The binder covers a surface made mostly of β-strands on small ribosomal subunit protein uS17 from the Patescibacteria group. It is a helical minibinder of 88 residues that faces the target with its first and fourth helices. All structures and binding effects described here are computed predictions, not measurements.

Target sequence: MKQVTPQTPAAKPPHRRFSGEVVSVSGQKTVRVKVETIKMHPKYRKQYTTRKHFAVHDEKNAAQVGNVILFEECRPLSKTKRWRLIAVVK

Starting binder, the first running best: DEDLMDILINFLYNRYYKKPLSYRVKRFIRYFIYSAENAPYMKRDQLRVLEEMERKLEELLREVRSERDRRVIRLMIEFVRVIYELLQ

The predicted pose of the binder on its target:
Amino acid sequence: MKQVTPQTPAAKPPHRRFSGEVVSVSGQKTVRVKVETIKMHPKYRKQYTTRKHFAVHDEKNAAQVGNVILFEECRPLSKTKRWRLIAVVK
Amino acid sequence: DEDLMDILINFLYNRYYKKPLSYRVKRFIRYFIYSAENAPYMKRDQLRVLEEMERKLEELLREVRSERDRRVIRLMIEFVRVIYELLQ
């Protein structure tokens, strides 16, 4: 009997994921992404927006400036890149 | 770690607080944030919420005339679709 248990991401600690807007694209498979952080719950709507920038690895050069993307934490690809592209939203 | 629904909720908050959106669109965003926050516990429930969100956003898109609002609604539809596919 074959057990098909996801041994992949579901079985280990989830990688941190964010969404953000691409503000620049490097021809070296890197995009710079702006993420605005806001409290999620209506009860805590009194908050301030913070802006952080991430260097995100874009293996297929799929993202363009202005795209909204999903990206996730991964093992460091270099000293400064520990994030990789999951999906382009638009 | 972060749930894909939490990513969607944060995106909706950004559209709610940061865009000069019409009252009608803002009301829809508040409704969907509330719905998403109250149905996060099972994958099946999350998929059901996303299906309803997409349907209602498509209805809203047919009614809204402002191109600014329409661009935001289209982006919300695409985001919901991406999250839906990732949860499949």

## Variant 1

Binder Lys18 to Tyr is paired with Leu86 to Gly. Lys18 forms a salt bridge with target Glu36, and Leu86 grazes target Leu70 and Ile86. Carrying both mutations, the binder is predicted to bind far worse than the running best. No reliable pose emerges. Tyrosine cannot form the salt bridge and glycine may weaken helix 4, but their effects cannot be separated.

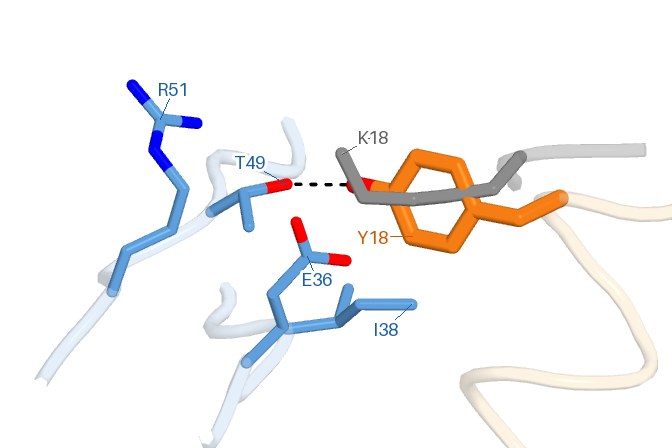
Binder Lys18 to Tyr near target Glu36 and Arg51, with the old side chain gray, the new one orange and target residues blue. The close-ups each come from a single predicted structure, whose polar contacts are dashed; the text follows the consensus of the predictions, so the two can differ.

## Variant 2

Binder Arg15 to Trp accompanies Leu86 to Gly. Arg15 brushes target Val68, and Leu86 brushes target Leu70 and Ile86. The pair yields a binder expected to grip the target far less firmly than the running best. Its placement is uncertain. Glycine, a poor helix former shared with variant 1, is a plausible cause, though the bulky tryptophan may contribute.

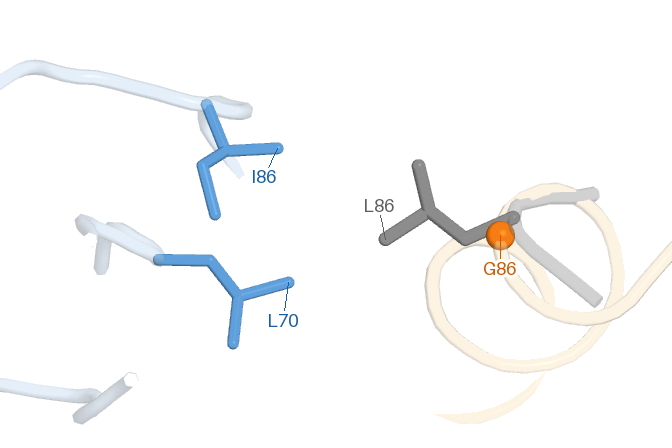
Binder Leu86 to Gly, overlaid on the earlier pose beside target Leu70 and Ile86.

## Variant 3

The binder's mutations are Glu37 to Leu and Leu75 to Ile. Glu37, in helix 2, has no lasting target contact, while Leu75 rests against target Lys90. Where these are made, predicted affinity slips. The complex has no dependable pose. Isoleucine branches closer to the backbone and may fit less well, or losing the glutamate may disturb the binder itself.

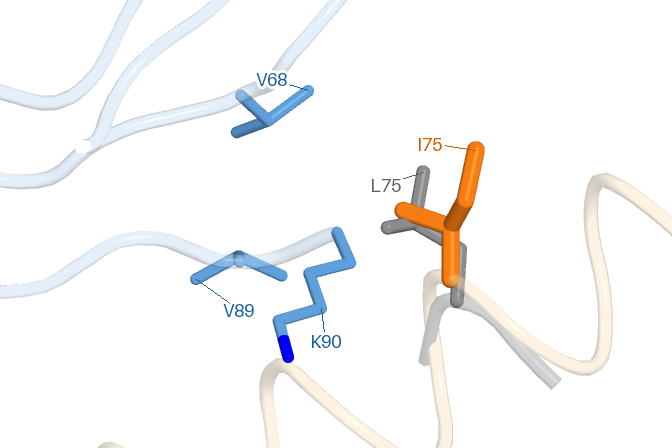
Binder Leu75 to Ile near target Val68, Val89 and Lys90.

## Variant 4

Binder Asn14 to His is combined with Glu78 to Trp. Asn14 lies against target Ile38, and Glu78 just reaches target Val89. The combination is a large predicted loss for binding. No clear binding geometry results. Both new side chains are larger rings, so either may crowd the interface.

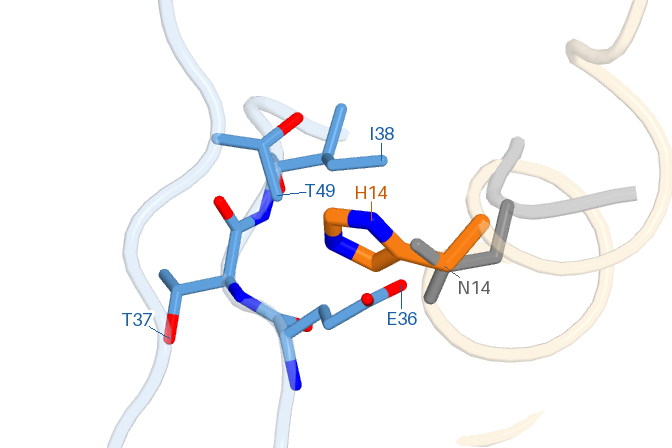
Binder Asn14 to His, overlaid on the earlier pose near target Glu36, Thr37 and Ile38.

## Variant 5

Binder Asp6 to Ser comes with Glu78 to Leu. Asp6 makes no regular target contact, and Glu78 grazes target Val89. Predicted binding after these mutations is about the same, so the starting design remains the running best. Ser6 stays clear of the target, and Leu78 skims target Val89 and Lys90. Elsewhere, binder Tyr17 gains target Gln47 while binder Tyr13 loses target Met40. Neither acidic side chain appears essential.

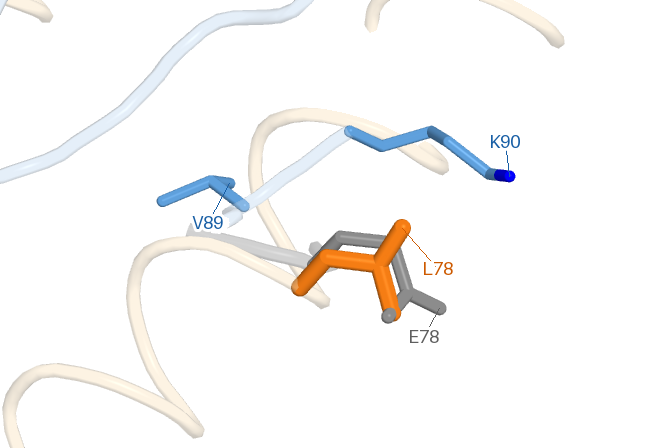
Binder Glu78 to Leu beside target Val89 and Lys90.

## Variant 6

Binder Glu37 to Leu is paired with Phe79 to Trp. Glu37 lacks a stable target contact, whereas Phe79 sits on a largely nonpolar patch of target Ser19, Val68, Leu70 and Val89. Carrying both, the binder is modelled to bind far worse than the running best. Its position is unresolved. Tryptophan may be too large for the patch, although Leu37 also appears in the weaker variant 3.

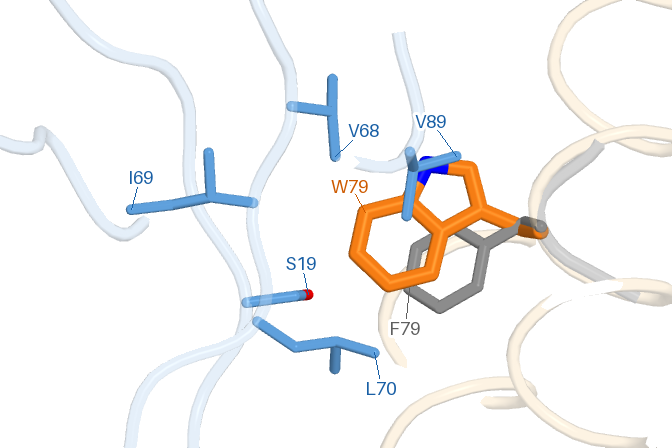
Binder Phe79 to Trp, overlaid on the earlier pose among target Ser19, Val68, Leu70 and Val89.

## Variant 7

The binder receives Phe79 to Leu and Val82 to His. Phe79 covers the nonpolar patch, and Val82 meets target Val89 at its edge. These mutations yield a binder predicted to hold the target far less firmly than the running best. No trustworthy pose is found. Leucine may underfill the space left by the ring, and histidine puts a polar group against a hydrophobic partner.

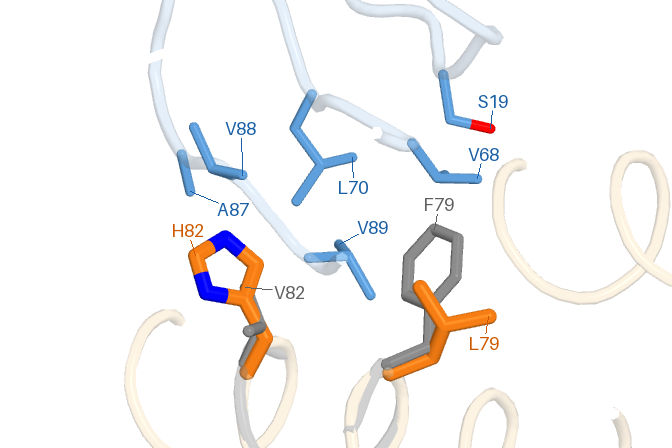
Binder Phe79 to Leu and Val82 to His, overlaid on the earlier pose near target Val68, Leu70 and Val89.

## Variant 8

Binder Tyr13 to His is combined with Asn14 to Val in helix 1. Tyr13 contacts target Ile38, Met40, His41 and Pro42, hydrogen bonding to the backbone of Met40 and His41. Asn14 touches target Ile38. Where both mutations are made, computed affinity climbs sharply, and this variant becomes the running best.

His13 keeps only target Ile38, Val14 lies against target Glu36 and Ile38, and binder Tyr17 gains target Gln47. Valine plausibly suits the hydrophobic Ile38 better than a polar amide does, and the smaller residue at 13 may let the helix settle differently. Neither mutation is tested alone, but the tyrosine's wider contacts appear dispensable.

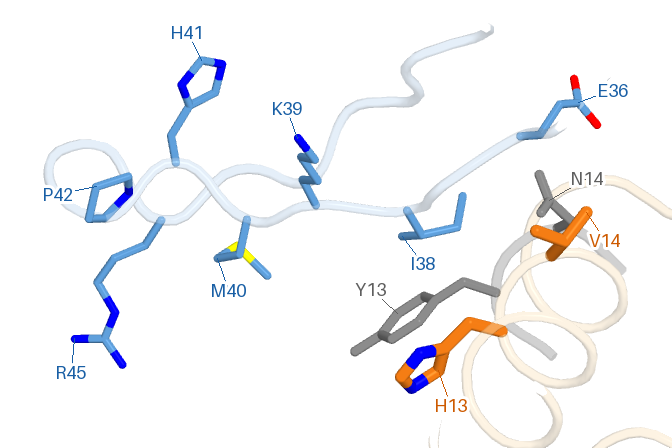
Binder Tyr13 to His and Asn14 to Val near target Glu36, Ile38, Met40 and His41.

## Variant 9

Binder His13 to Met accompanies Met42 to Arg. His13 rests on target Ile38, while Met42, in a loop, has no persistent target contact. The pair is a predicted gain for binding, and both mutations pass into the new running best.

Met13 still contacts target Ile38, and Arg42 does not engage the target. A flexible, nonpolar methionine may fit the isoleucine better, though an indirect effect of Arg42 is possible. Binder Lys18 loses its salt bridge to target Glu36, which suggests that this charge pair is not required.

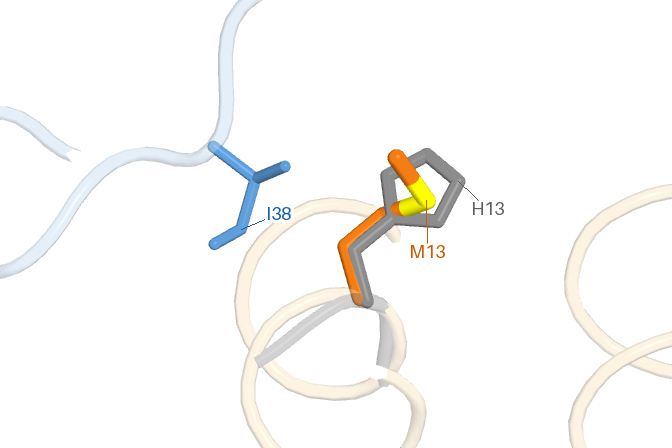
Binder His13 to Met beside target Ile38.

## Variant 10

Binder Asp3 to Gln is paired with Phe11 to Trp. Asp3 lies against target Arg17 and forms a salt bridge with it, and Phe11 grazes target Val68. Predicted binding after these mutations is weaker. Gln3 hydrogen bonds to the backbone of target Arg17, and Trp11 brushes target Ser19 and Val68. Binder Leu4, Lys18 and Leu75 lose contact with target Arg17, Ile38 and Val68, respectively. These scattered losses suggest that the larger ring may shift the helices.

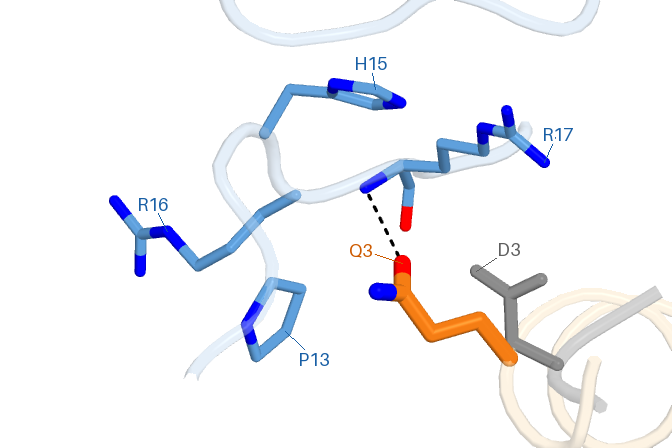
Binder Asp3 to Gln near target His15, Arg16 and Arg17.

## Variant 11

The binder's mutations are Tyr17 to Gln and Leu87 to Ile. Tyr17 lies across target Ile38 and Gln47, while Leu87 makes no sustained target contact. Carrying both, the binder is expected to bind far worse than the running best. Gln17 only skims the tyrosine's partners, Ile87 stays off the target, and binder Lys18 loses target Ile38. Removing the broad aromatic face is the likelier cause.

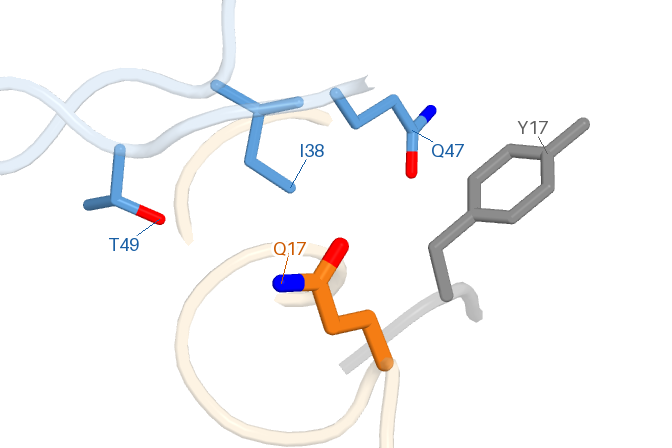
Binder Tyr17 to Gln near target Ile38 and Gln47, with the old binder overlaid on the new pose.

## Variant 12

Binder Asp3 to Gln now comes with Glu85 to Lys. Asp3 pairs with target Arg17, and Glu85 has no regular target partner. The mutations yield a binder predicted to grip about as firmly as the running best, and they are not kept. Gln3 hydrogen bonds to the backbone of target His15 and Arg17, perhaps offsetting the lost salt bridge. Lys85 remains unengaged. This points toward Trp11 as the liability in variant 10.

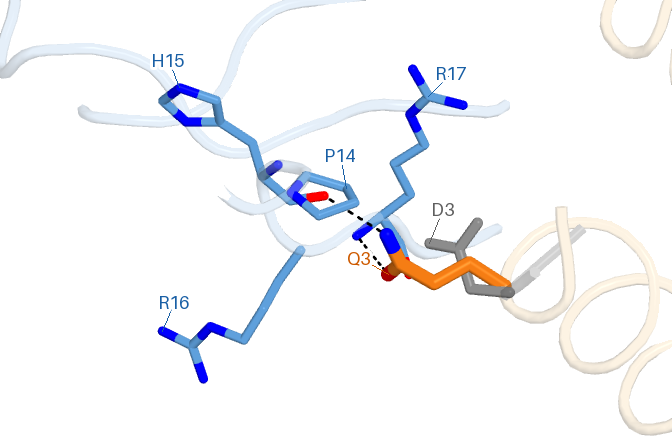
Binder Asp3 to Gln beside target His15 and Arg17.

## Variant 13

Binder Asp3 to Gln is combined with Lys56 to Arg. Asp3 forms the salt bridge to target Arg17, while Lys56, in helix 3, has no stable target contact. Where these are made, modelled affinity is roughly preserved, and the running best is unchanged. Gln3 again bonds to the backbone of target His15 and Arg17 and also touches target Arg16, while Arg56 stays clear. Binder Asp1 and Leu4 both lose target Arg17, so this end of the interface seems adaptable.

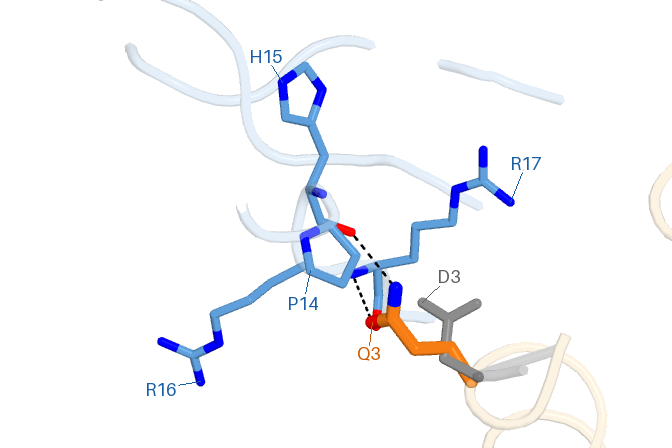
Binder Asp3 to Gln alongside target His15, Arg16 and Arg17.

## Variant 14

Binder Tyr17 to Arg accompanies Glu67 to Arg. Tyr17 covers target Ile38 and Gln47, and Glu67 lacks a lasting target contact. The pair is a large predicted loss for binding. The new arginine at 17 keeps both partners and hydrogen bonds to the backbone of target Gln47, while Arg67 stays off the target. Binder Lys18 trades target Ile38 for a salt bridge to Glu36. The contacts alone do not explain the drop, but arginine may replace a flat ring poorly, and added positive charge may be unfavorable against this basic target.

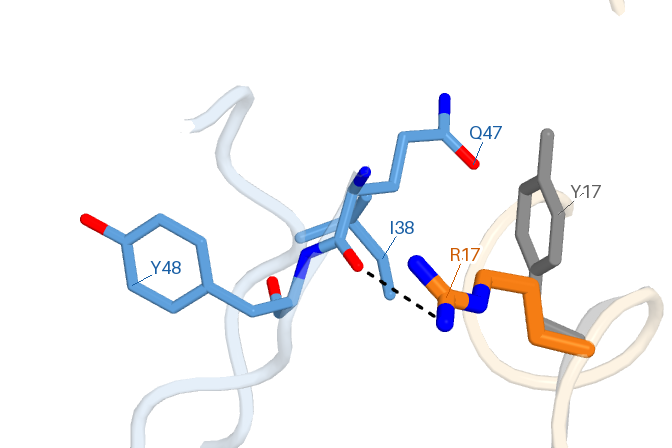
Binder Tyr17 to Arg near target Ile38 and Gln47.

## Variant 15

The binder receives Asn10 to Ala and Val82 to Ile. Asn10 hydrogen bonds to the backbone of target Glu36 and Ile38 and touches Thr37. Val82 rests on target Val89. Computed binding after these mutations is much weaker. The binder has no well-defined pose. Alanine cannot make the side-chain hydrogen bonds that probably anchor helix 1 to the strand, though crowding by Ile82 may also matter.

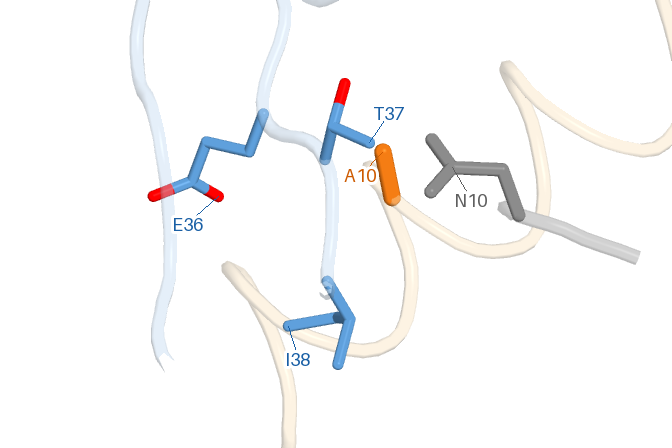
Binder Asn10 to Ala, overlaid on the earlier pose beside target Glu36, Thr37 and Ile38.

## Variant 16

Binder Asp3 to Ile is paired with Leu75 to Asn. Asp3 engages target Arg17, and Leu75 now lies against target Val68. Carrying both, the binder is predicted to bind far worse than the running best. Ile3 only grazes target Arg17, and Asn75 leaves target Val68 to hydrogen bond with the backbone of Lys90. Either mismatch could be costly: isoleucine lacks glutamine's polar substitute for the salt bridge, and asparagine gives up a hydrophobic contact.

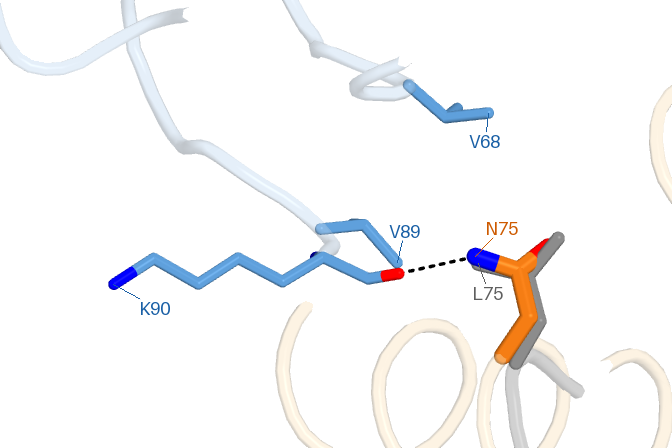
Binder Leu75 to Asn near target Val68, Val89 and Lys90.

## Variant 17

Binder Met13 to Lys comes with Phe79 to Trp. Met13 touches target Ile38, and Phe79 occupies the patch of target Ser19, Val68, Leu70 and Val89. The pair yields a binder expected to hold the target much less firmly than the running best. Both new residues keep the same partners, so the contacts offer little explanation. Lysine places a charge beside a hydrophobic residue, and tryptophan may strain the fit, as suspected in variant 6.

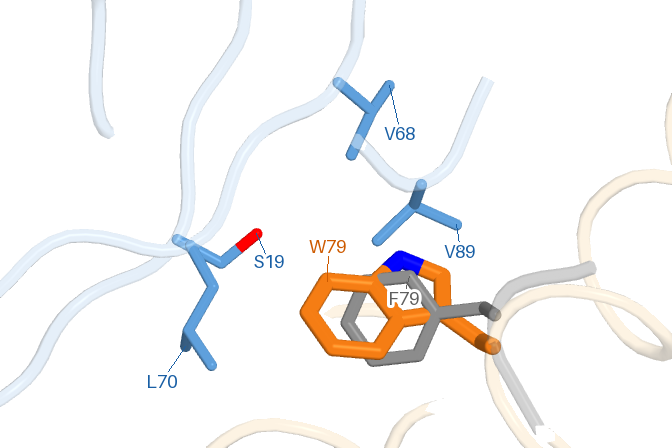
Binder Phe79 to Trp among target Ser19, Val68, Leu70 and Val89.

## Variant 18

Binder Met13 to Glu is combined with Phe79 to Leu. Met13 rests on target Ile38, and Phe79 on the nonpolar patch. Where both mutations are made, predicted affinity falls steeply. No credible pose emerges. Glutamate may suit Ile38 poorly and leucine may underfill the patch, so both ends of this packing surface could suffer.

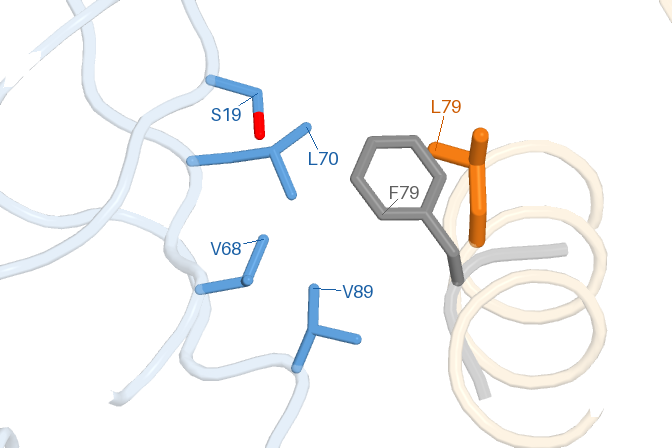
Binder Phe79 to Leu, overlaid on the earlier pose among target Ser19, Val68, Leu70 and Val89.

## Overall best design

Variant 9 is the best design overall. It differs from the start by Tyr13 to Met, Asn14 to Val and Met42 to Arg, and it is predicted to bind far better, with a confidently modelled interface.

Final binder sequence: DEDLMDILINFLMVRYYKKPLSYRVKRFIRYFIYSAENAPYRKRDQLRVLEEMERKLEELLREVRSERDRRVIRLMIEFVRVIYELLQ

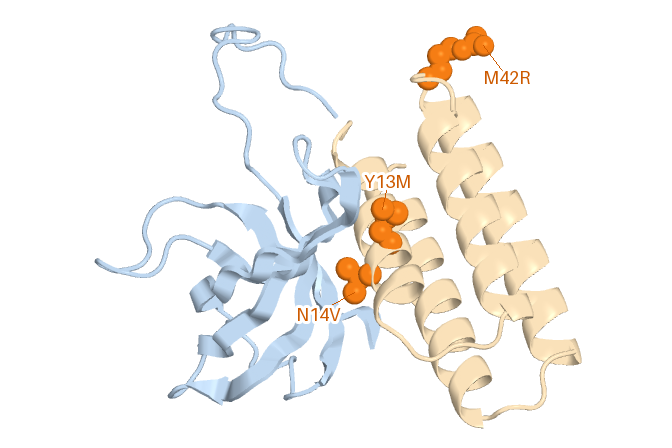
The whole final complex, with the target pale blue, the binder pale orange and side chains that differ from the start as orange spheres.

## What the predictions favor

Because mutations come in pairs, each preference is an inference. Around target Ile38, the predictions favor nonpolar packing from binder Met13 and Val14, an aromatic Tyr17 that also reaches target Gln47, and Asn10 to hydrogen bond with the strand's backbone. On the patch of target Ser19, Val68, Leu70 and Val89, they favor binder Phe79 flanked by Leu75 and Val82. Near target Arg17, where binder Leu4 and Ile7 also pack, position 3 accepts either an aspartate or a hydrogen-bonding glutamine.

The predictions disfavor variants with a charge at binder position 13, glutamine or arginine at 17, alanine at 10, tryptophan at 11 or glycine at 86, and every variant that replaces Leu75, Phe79 or Val82. Well-fitted nonpolar side chains around the backbone-binding asparagine appear to matter more than any single salt bridge.